A minibinder against a SecA family profile domain-containing protein from Bacteroidota

Target sequence: MIGAISKLFGGNKSEKDVKKITPQVEKINRFFTEYQSLSNDELRNKTNEFKQRIASHLTAIDNQINDKKTAAEELPIADINGRDIIYKEIDDLKKERDSQLEVVLLEILPESFAVVKETSRRFKENSTLECTATELDKALAVKKR

Starting binder: MRRRRRERDERRRRRREEKWRRLTYRLVVFIVNDDDDGDGSEEDVIDMFEFAALFWDMLMKDP

Predicted structure:
């Protein structure tokens, strides 16, 4: 654990990481300030909002992949070449899906860390905070024992 | 054949998760050390990292 912290303070490769991280930290702090005014329920709902943004961003390409899978299953068993072409197309779509996922995850990244940072602040202030249990809230309660 | 594709998909997913886990850890250390309230402690880094890792796991789960 401690050794991983030292990597951020040393070496030439950590300078490239710092350059990538600094703009994200600035965004995190802006969202952190904004999120302090949210109710506990509004803050928890951010997780669902992020999930919906990811799913919505990927819906078109997921539909294309599913359509290709269906087309491959509808081919005659003897049509080996046709099935092979479709699976190559599916592989290409999966690579594009990973690229689209990275884009939306980078967009959500500072917002998600702001949620985590504000949630941590509230738990430190209110050890008796009453909330509807979520997987995140359950994990935090276990850790604070 | 289908098994090989599933294994390839799983490796691709794991590689992405490793990249995001590394980035998450570096951001957590920066955030903890950037707070005015105090020094970045090892326990604060661990607590926030586990927070963020659980959050990302929830986001990355397929519906």
């Amino acid at each position: 654990m401690i050794g991983a912290i030292s990597k951020l303070f040393g070496g030439n490769k950590s300078e490239k990481d710092v350059k990538k991280i600094t703009p994200q930290v600035e965004k995190i702090n802006r969202f952190f300030t904004e999120y302090q005014s949210l109710s506990n329920d509004e803050l928890r709902n951010k997780t669902n909002e992020f999930k919906q943004r990811i799913a919505s961003h990927l819906t078109a390409i997921d539909n294309q992949i599913n359509d290709k899978k269906t087309a491959a299953e509808e081919l005659p068993i003897a049509d080996i070449n046709g099935r092979d072409i479709i699976y190559k197309e599916i592989d290409d779509l999966k690579k594009e899906r990973d690229s689209q996922l990275e884009v939306v995850l980078l967009e959500i990244l500072p917002e998600s860390f702001a949620v985590v940072k504000e949630t941590s602040r509230r738990f430190k202030e209110n050890s008796t905070l009453e909330c509807t249990a979520t997987e995140l809230d359950k994990a935090l309660a276990v850790k604070k024992r | 054949m289908r098994r090989r594709r599933r294994e390839r998909d799983e490796r691709r997913r794991r590689r992405r998760e490793e990249k995001w886990r590394r980035l998450t850890y570096r951001l957590v250390v920066f955030i903890v050390n950037d707070d005015d309230d105090g020094d970045g402690s090892e326990e604060d880094v661990i607590d926030m990292f586990e927070f963020a890792a659980l959050f990302w796991d929830m986001l990355m789960k397929d519906p």

All structures and effects on binding reported here come from computation, not from experiment.

Trial 1. The replacements are L27I, F51A and P63A. In the starting binder, L27 rests on target I21, L109 and F113, F51 lies against target V116 and T119, and terminal P63 has no lasting contact. The predicted interaction gains strength over the baseline, and this variant becomes the new baseline. The binder shifts position: I27 keeps L109 and F113, A51 only grazes V116, and A63 touches target L101 and makes a backbone hydrogen bond to target R97. Shedding the bulky ring may let the helices settle differently, but no single replacement can be credited.

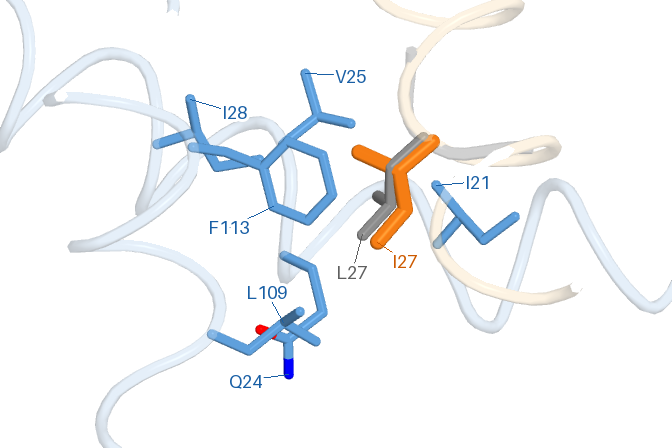
L27I near target I21, L109 and F113, with the old side chain gray, the new one orange and target residues blue. These views use one predicted model apiece and draw its polar contacts as dashes; the description keeps to bonds found in a majority of the models.

Trial 2. L23Q and V29A alter the binder's first helix, where L23 brushes target L109 and V29 sits against target F9. By the model's reckoning, the variant is a weaker binder than the baseline, which stays. Its placement is too uncertain to show contacts. Both replacements reduce nonpolar surface next to hydrophobic target residues, a plausible cost.

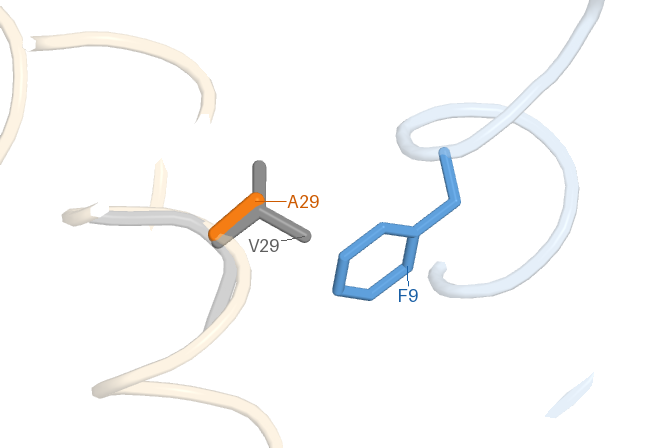
V29A beside target F9.

Trial 3. This trial combines R5G, W20F and E42P. Binder R5 leans on target Y87, W20 covers target E102, L105, L106 and L109, and E42 touches target I2. The predicted verdict is an equivalent binder, and the baseline is unchanged. G5 and P42 make no steady contact, while F20 keeps E102, L105 and L106. Binder M1 now meets Y87, and binder V28 and M48 reach target F113 and V116, perhaps offsetting losses that include binder R12's salt bridge to target D98.

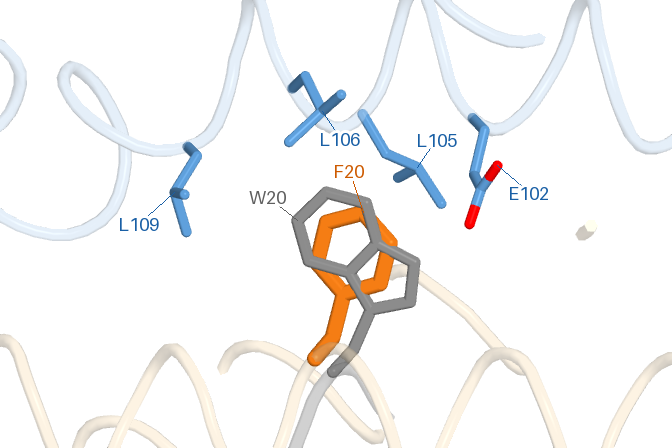
W20F among target E102, L105, L106 and L109.

Trial 4. R5A, K19H and I27R replace binder residues that touch target Y87, form a salt bridge with target E102, and rest on target L109 and F113, respectively. The modelled complex seems far more loosely bound, so the baseline stands. No reliable arrangement emerges. Arginine at 27 would push a charge into a hydrophobic patch, and mostly neutral histidine is a poor partner for E102. Position 5 is a less likely cause, since glycine was tolerated there.

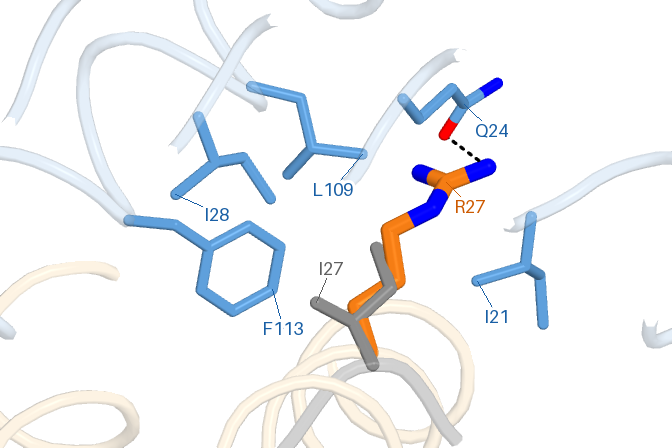
I27R near target I21, L109 and F113.

Trial 5. The replacements are R26W, E42Y and W56Y. Binder R26 pairs with target D17, E42 touches target I2, and W56 spans target L105, L109 and S112. The predicted interaction loses a great deal of strength against the baseline, and the variant is dropped. The model cannot place it with confidence. Tryptophan at 26 cannot form the salt bridge, and tyrosine offers the leucines a smaller, more polar ring, but these possible costs cannot be separated.

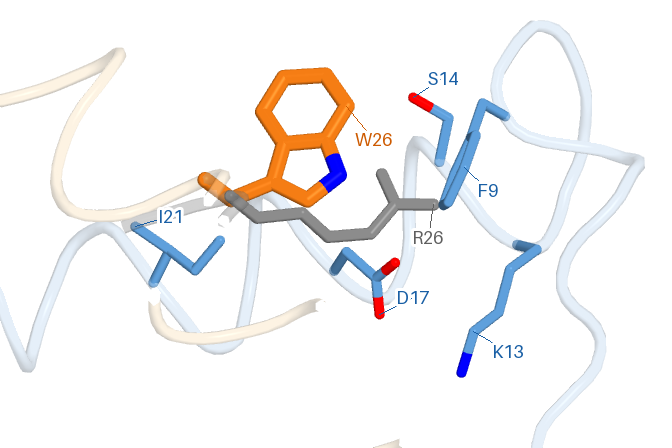
R26W near target F9, D17 and I21.

Trial 6. L59R and M60R change the end of the binder's second helix, where L59 contacts target F50 and M60 contacts target L105. The model rates this a much weaker binder than the baseline, which is retained. The variant has no dependable position on the target. Adjacent positive charges probably suit this nonpolar surface poorly, having to give up water to sit against it.

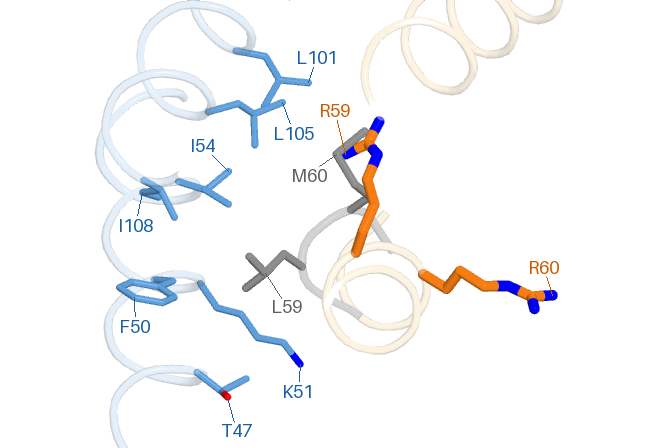
L59R and M60R, with the variant laid onto the earlier design's pose, near target F50 and L105.

Trial 7. I31V comes with E42Q. Binder I31 touches target I28 and K117, and E42 touches target I2. The computed verdict is an impaired binder, and neither replacement is kept. Both new residues lack steady contacts, although binder D62 gains a salt bridge to target K51. Valine is a carbon shorter than isoleucine and may simply fail to reach the target.

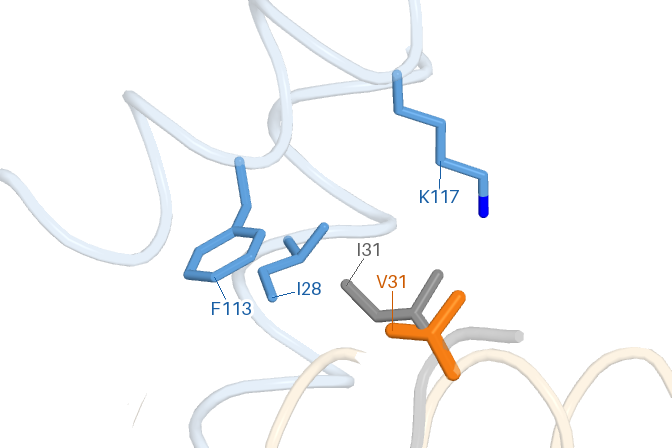
I31V near target I28, F113 and K117.

Trial 8. I27L restores the starting residue where I27 meets target L109 and F113, and V29A trims the binder's contact with target F9. The predicted complex seems more loosely bound, leaving the baseline in place. Its geometry is uncertain. V29A also appears in trial 2, which casts suspicion on shrinking the side chain facing F9, though neither trial tests it alone.

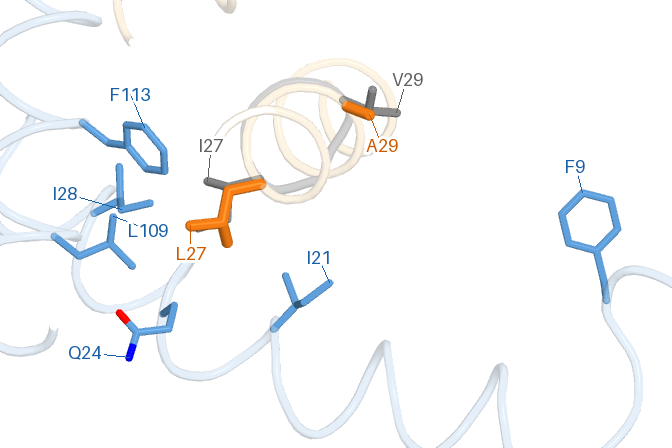
I27L and V29A near target F9, L109 and F113.

Trial 9. The replacements are L23F and F30V. Binder L23 only skims target L109, while F30 lies across target V18, I21 and V25. The predicted interaction keeps about the strength of the baseline, which continues unchanged. F23 sits more fully on L109, V30 retains I21 and V25, and binder M48 picks up target V116. Either gains and losses balance, or the ring at 30 contributes little.

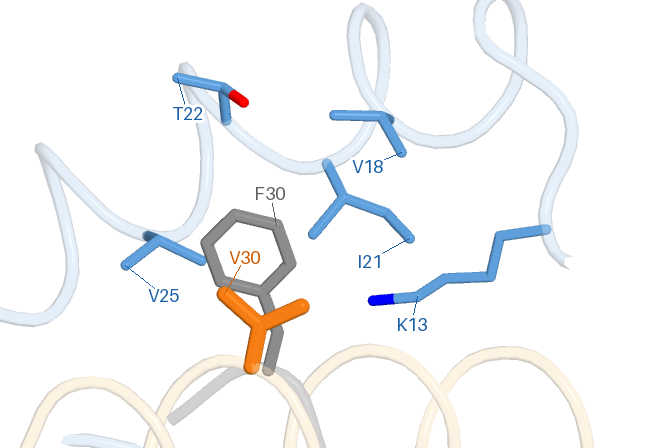
F30V near target V18, I21 and V25.

Trial 10. W20M is paired with E42Y. Binder W20 covers target E102, L105, L106 and L109, and E42 touches target I2. By the model's reckoning, the variant binds more weakly than the baseline and is set aside. No trustworthy placement is found. Flexible methionine may cover the leucines less well than the flat ring of tryptophan or phenylalanine, but E42Y, also present in trial 5, could be responsible.

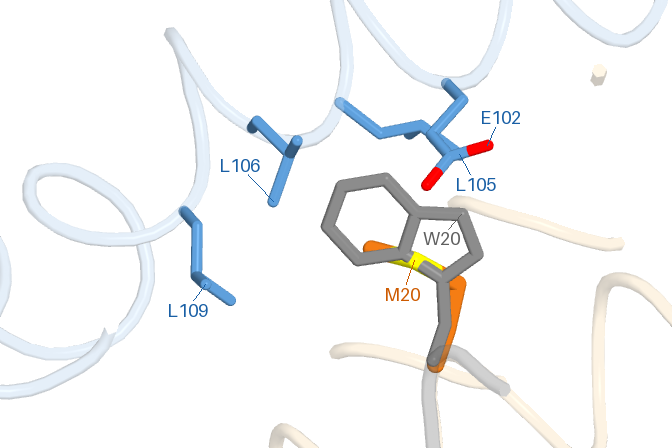
W20M among target E102, L105, L106 and L109.

Trial 11. D9F and D44N each remove a negative charge from the binder. D9 forms a salt bridge with target K94, and D44 lies just within reach of target K124. The predicted verdict is an impaired binder, so the baseline holds. N44 still grazes K124, but F9 on the binder finds no steady partner. Binder R8 loses its bridge to target D91 and binder Y25 leaves target F9, while binder D62 pairs with target K51. Disrupted charge pairing along the first helix is a likely cause.

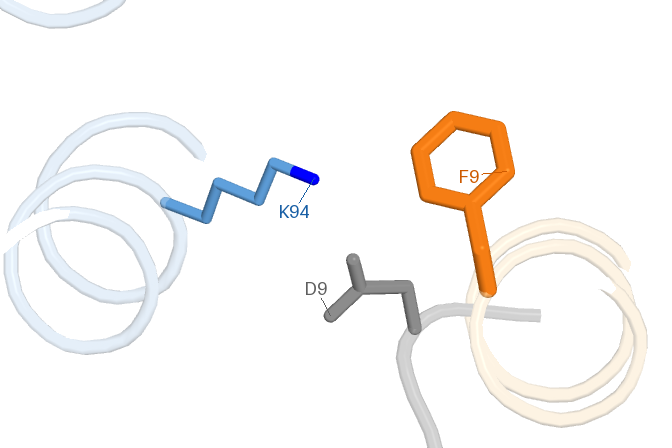
D9F beside target K94.

Trial 12. The replacements are R16L and A63R. Binder R16 pairs with target D98 and rests on target L101, while A63 touches L101 and hydrogen-bonds through its backbone to target R97. The modelled complex seems more loosely bound, and the baseline stays. L16 only brushes L101 and target E102, and R63 hardly meets R97. The second helix gains contacts with target L136 and A139, but binder W56 leaves target L109 and binder F30 leaves target V18. Losing the bridge and placing like charges together could both hurt.

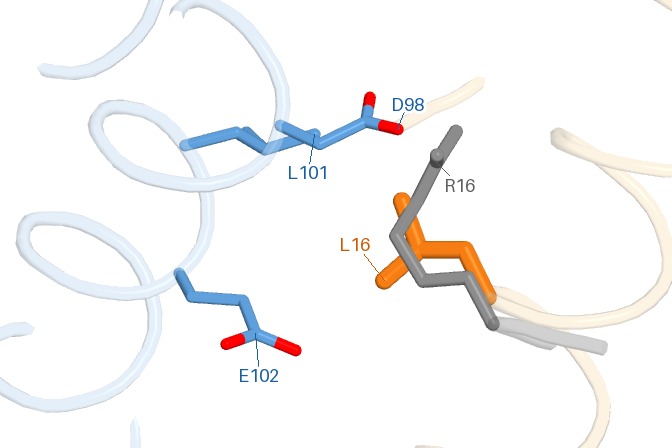
R16L near target D98, L101 and E102.

Trial 13. T24I comes with F30E. Binder T24 touches target F113, and F30 covers target V18, I21 and V25. The predicted interaction gains greatly in strength, and this variant becomes the baseline. I24 reaches target L109 as well as F113, and E30 keeps I21 and V25. Binder I27 adds target I21 and Q24, and binder V28 meets F113, although binder R26 loses its bridge to target D17. Swapping a hydroxyl for more hydrocarbon beside L109 and F113 is the likeliest benefit, but F30E may contribute too.

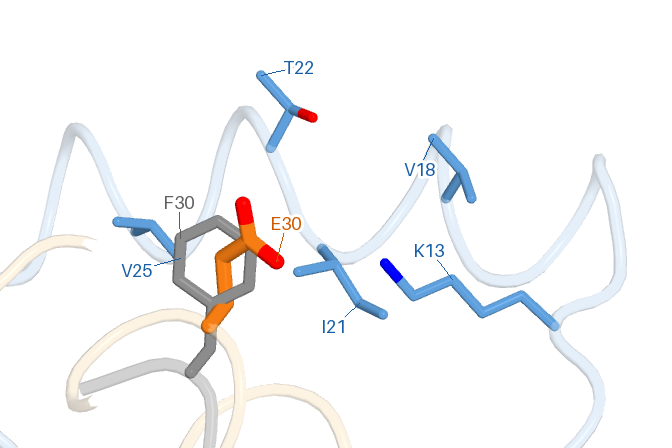
F30E near target V18, I21 and V25.

Trial 14. The replacements are W20F and V28S. Binder W20 rests on target E102, L105, L106 and L109, and V28 on target F113. The model rates the variant a stronger binder than the baseline, and both replacements carry forward. F20 keeps all of tryptophan's partners, while S28 only skims F113. Binder M48 moves from target K117 onto F113 and binder L59 reaches target T47, but binder R12 loses its bridge to target D98. Smaller side chains may allow closer seating, although W20F brought no net gain with different companions in trial 3.

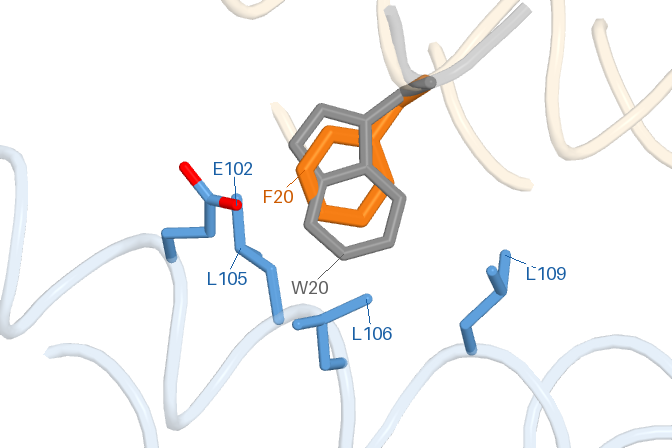
W20F among target E102, L105, L106 and L109.

Trial 15. A52V and F55L alter the second helix. Binder A52 touches target F113, and F55 nestles among target F50, S112, V115 and V116. The computed verdict is an equivalent binder, and the baseline is kept. L55 retains only S112, but V52 adds V116, which binder A51 also reaches. Added bulk at 52 may compensate for the lost ring.

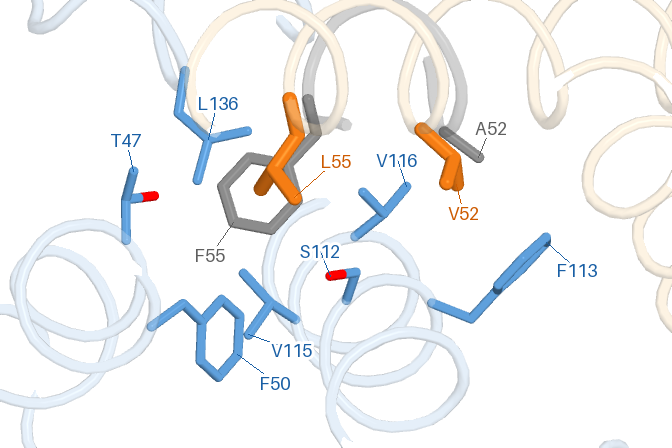
F55L and A52V near target F50, S112, F113, V115 and V116.

Trial 16. R13A is combined with I31Q. Binder R13 has no regular target partner, while I31 touches target I28, F113 and K117. The predicted complex seems about as tightly bound, so the baseline remains. A13 likewise makes no steady contact. Q31 gives up F113 but keeps I28 and K117 and hydrogen-bonds to target N29, while binder D35 pairs with K117. Given the result with valine, reach may matter more here than hydrophobicity.

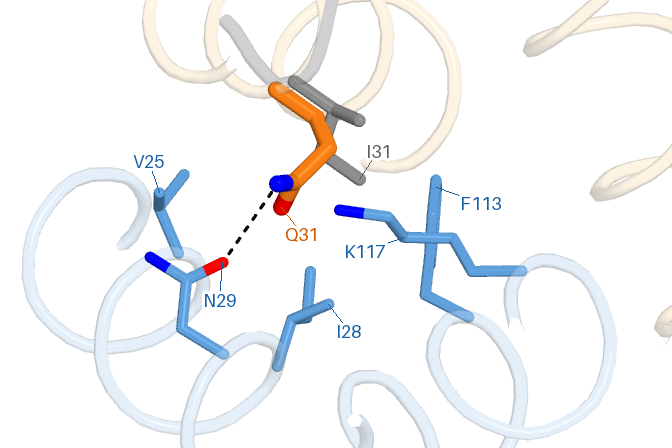
I31Q near target I28, N29, F113 and K117.

Trial 17. The replacements are R8N and G40L. Binder R8 forms a salt bridge with target D91, and G40 sits in the loop with no steady target contact. The predicted interaction loses strength against the baseline, and neither replacement is adopted. Neither new residue engages the target, and binder I31 and M58 slip off target K117 and T47. Short, neutral asparagine cannot maintain the bridge, though losing a flexible loop glycine could also matter.

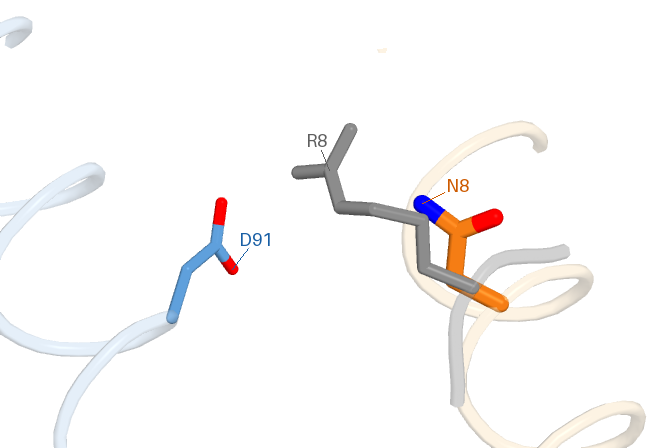
R8N beside target D91.

The best design is the trial 14 variant, carrying W20F, T24I, L27I, V28S, F30E, F51A and P63A. It is predicted to bind far more strongly than the starting binder, with a confidently modelled interface.

Final binder: MRRRRRERDERRRRRREEKFRRLIYRISVEIVNDDDDGDGSEEDVIDMFEAAALFWDMLMKDA

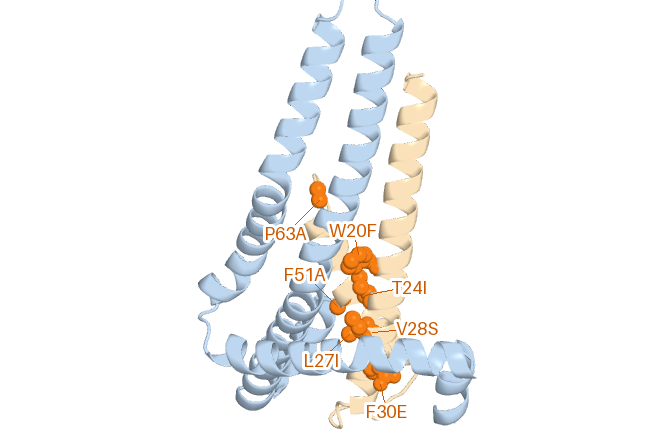
The whole final complex, with the target pale blue, the binder pale orange and side chains that differ from the start as orange spheres.

The predictions favor hydrophobic coverage of target L105, L106, L109 and F113. On the binder, this means an aromatic ring at 20, a nonpolar residue at 23, isoleucine at 24 and 27, and tryptophan at 56. Binder L59 and M60 extend the nonpolar surface to target F50 and L105. F55 fills the neighboring site by target V115 and V116, though leucine serves alongside A52V. Position 31 appears to need enough length to reach target I28, whereas 30 accepts aromatic, aliphatic or acidic side chains, and 28 and 51 can be small.

Along the first helix, the predictions favor complementary charges: binder R8, D9, R16 and K19 opposite target D91, K94, D98 and E102. They disfavor variants that remove these pairs, put arginine at binder positions 27, 59 or 60, shrink binder V29 or I31, or place tyrosine at binder position 42. Every trial changes several residues, so these preferences for individual positions remain inferences.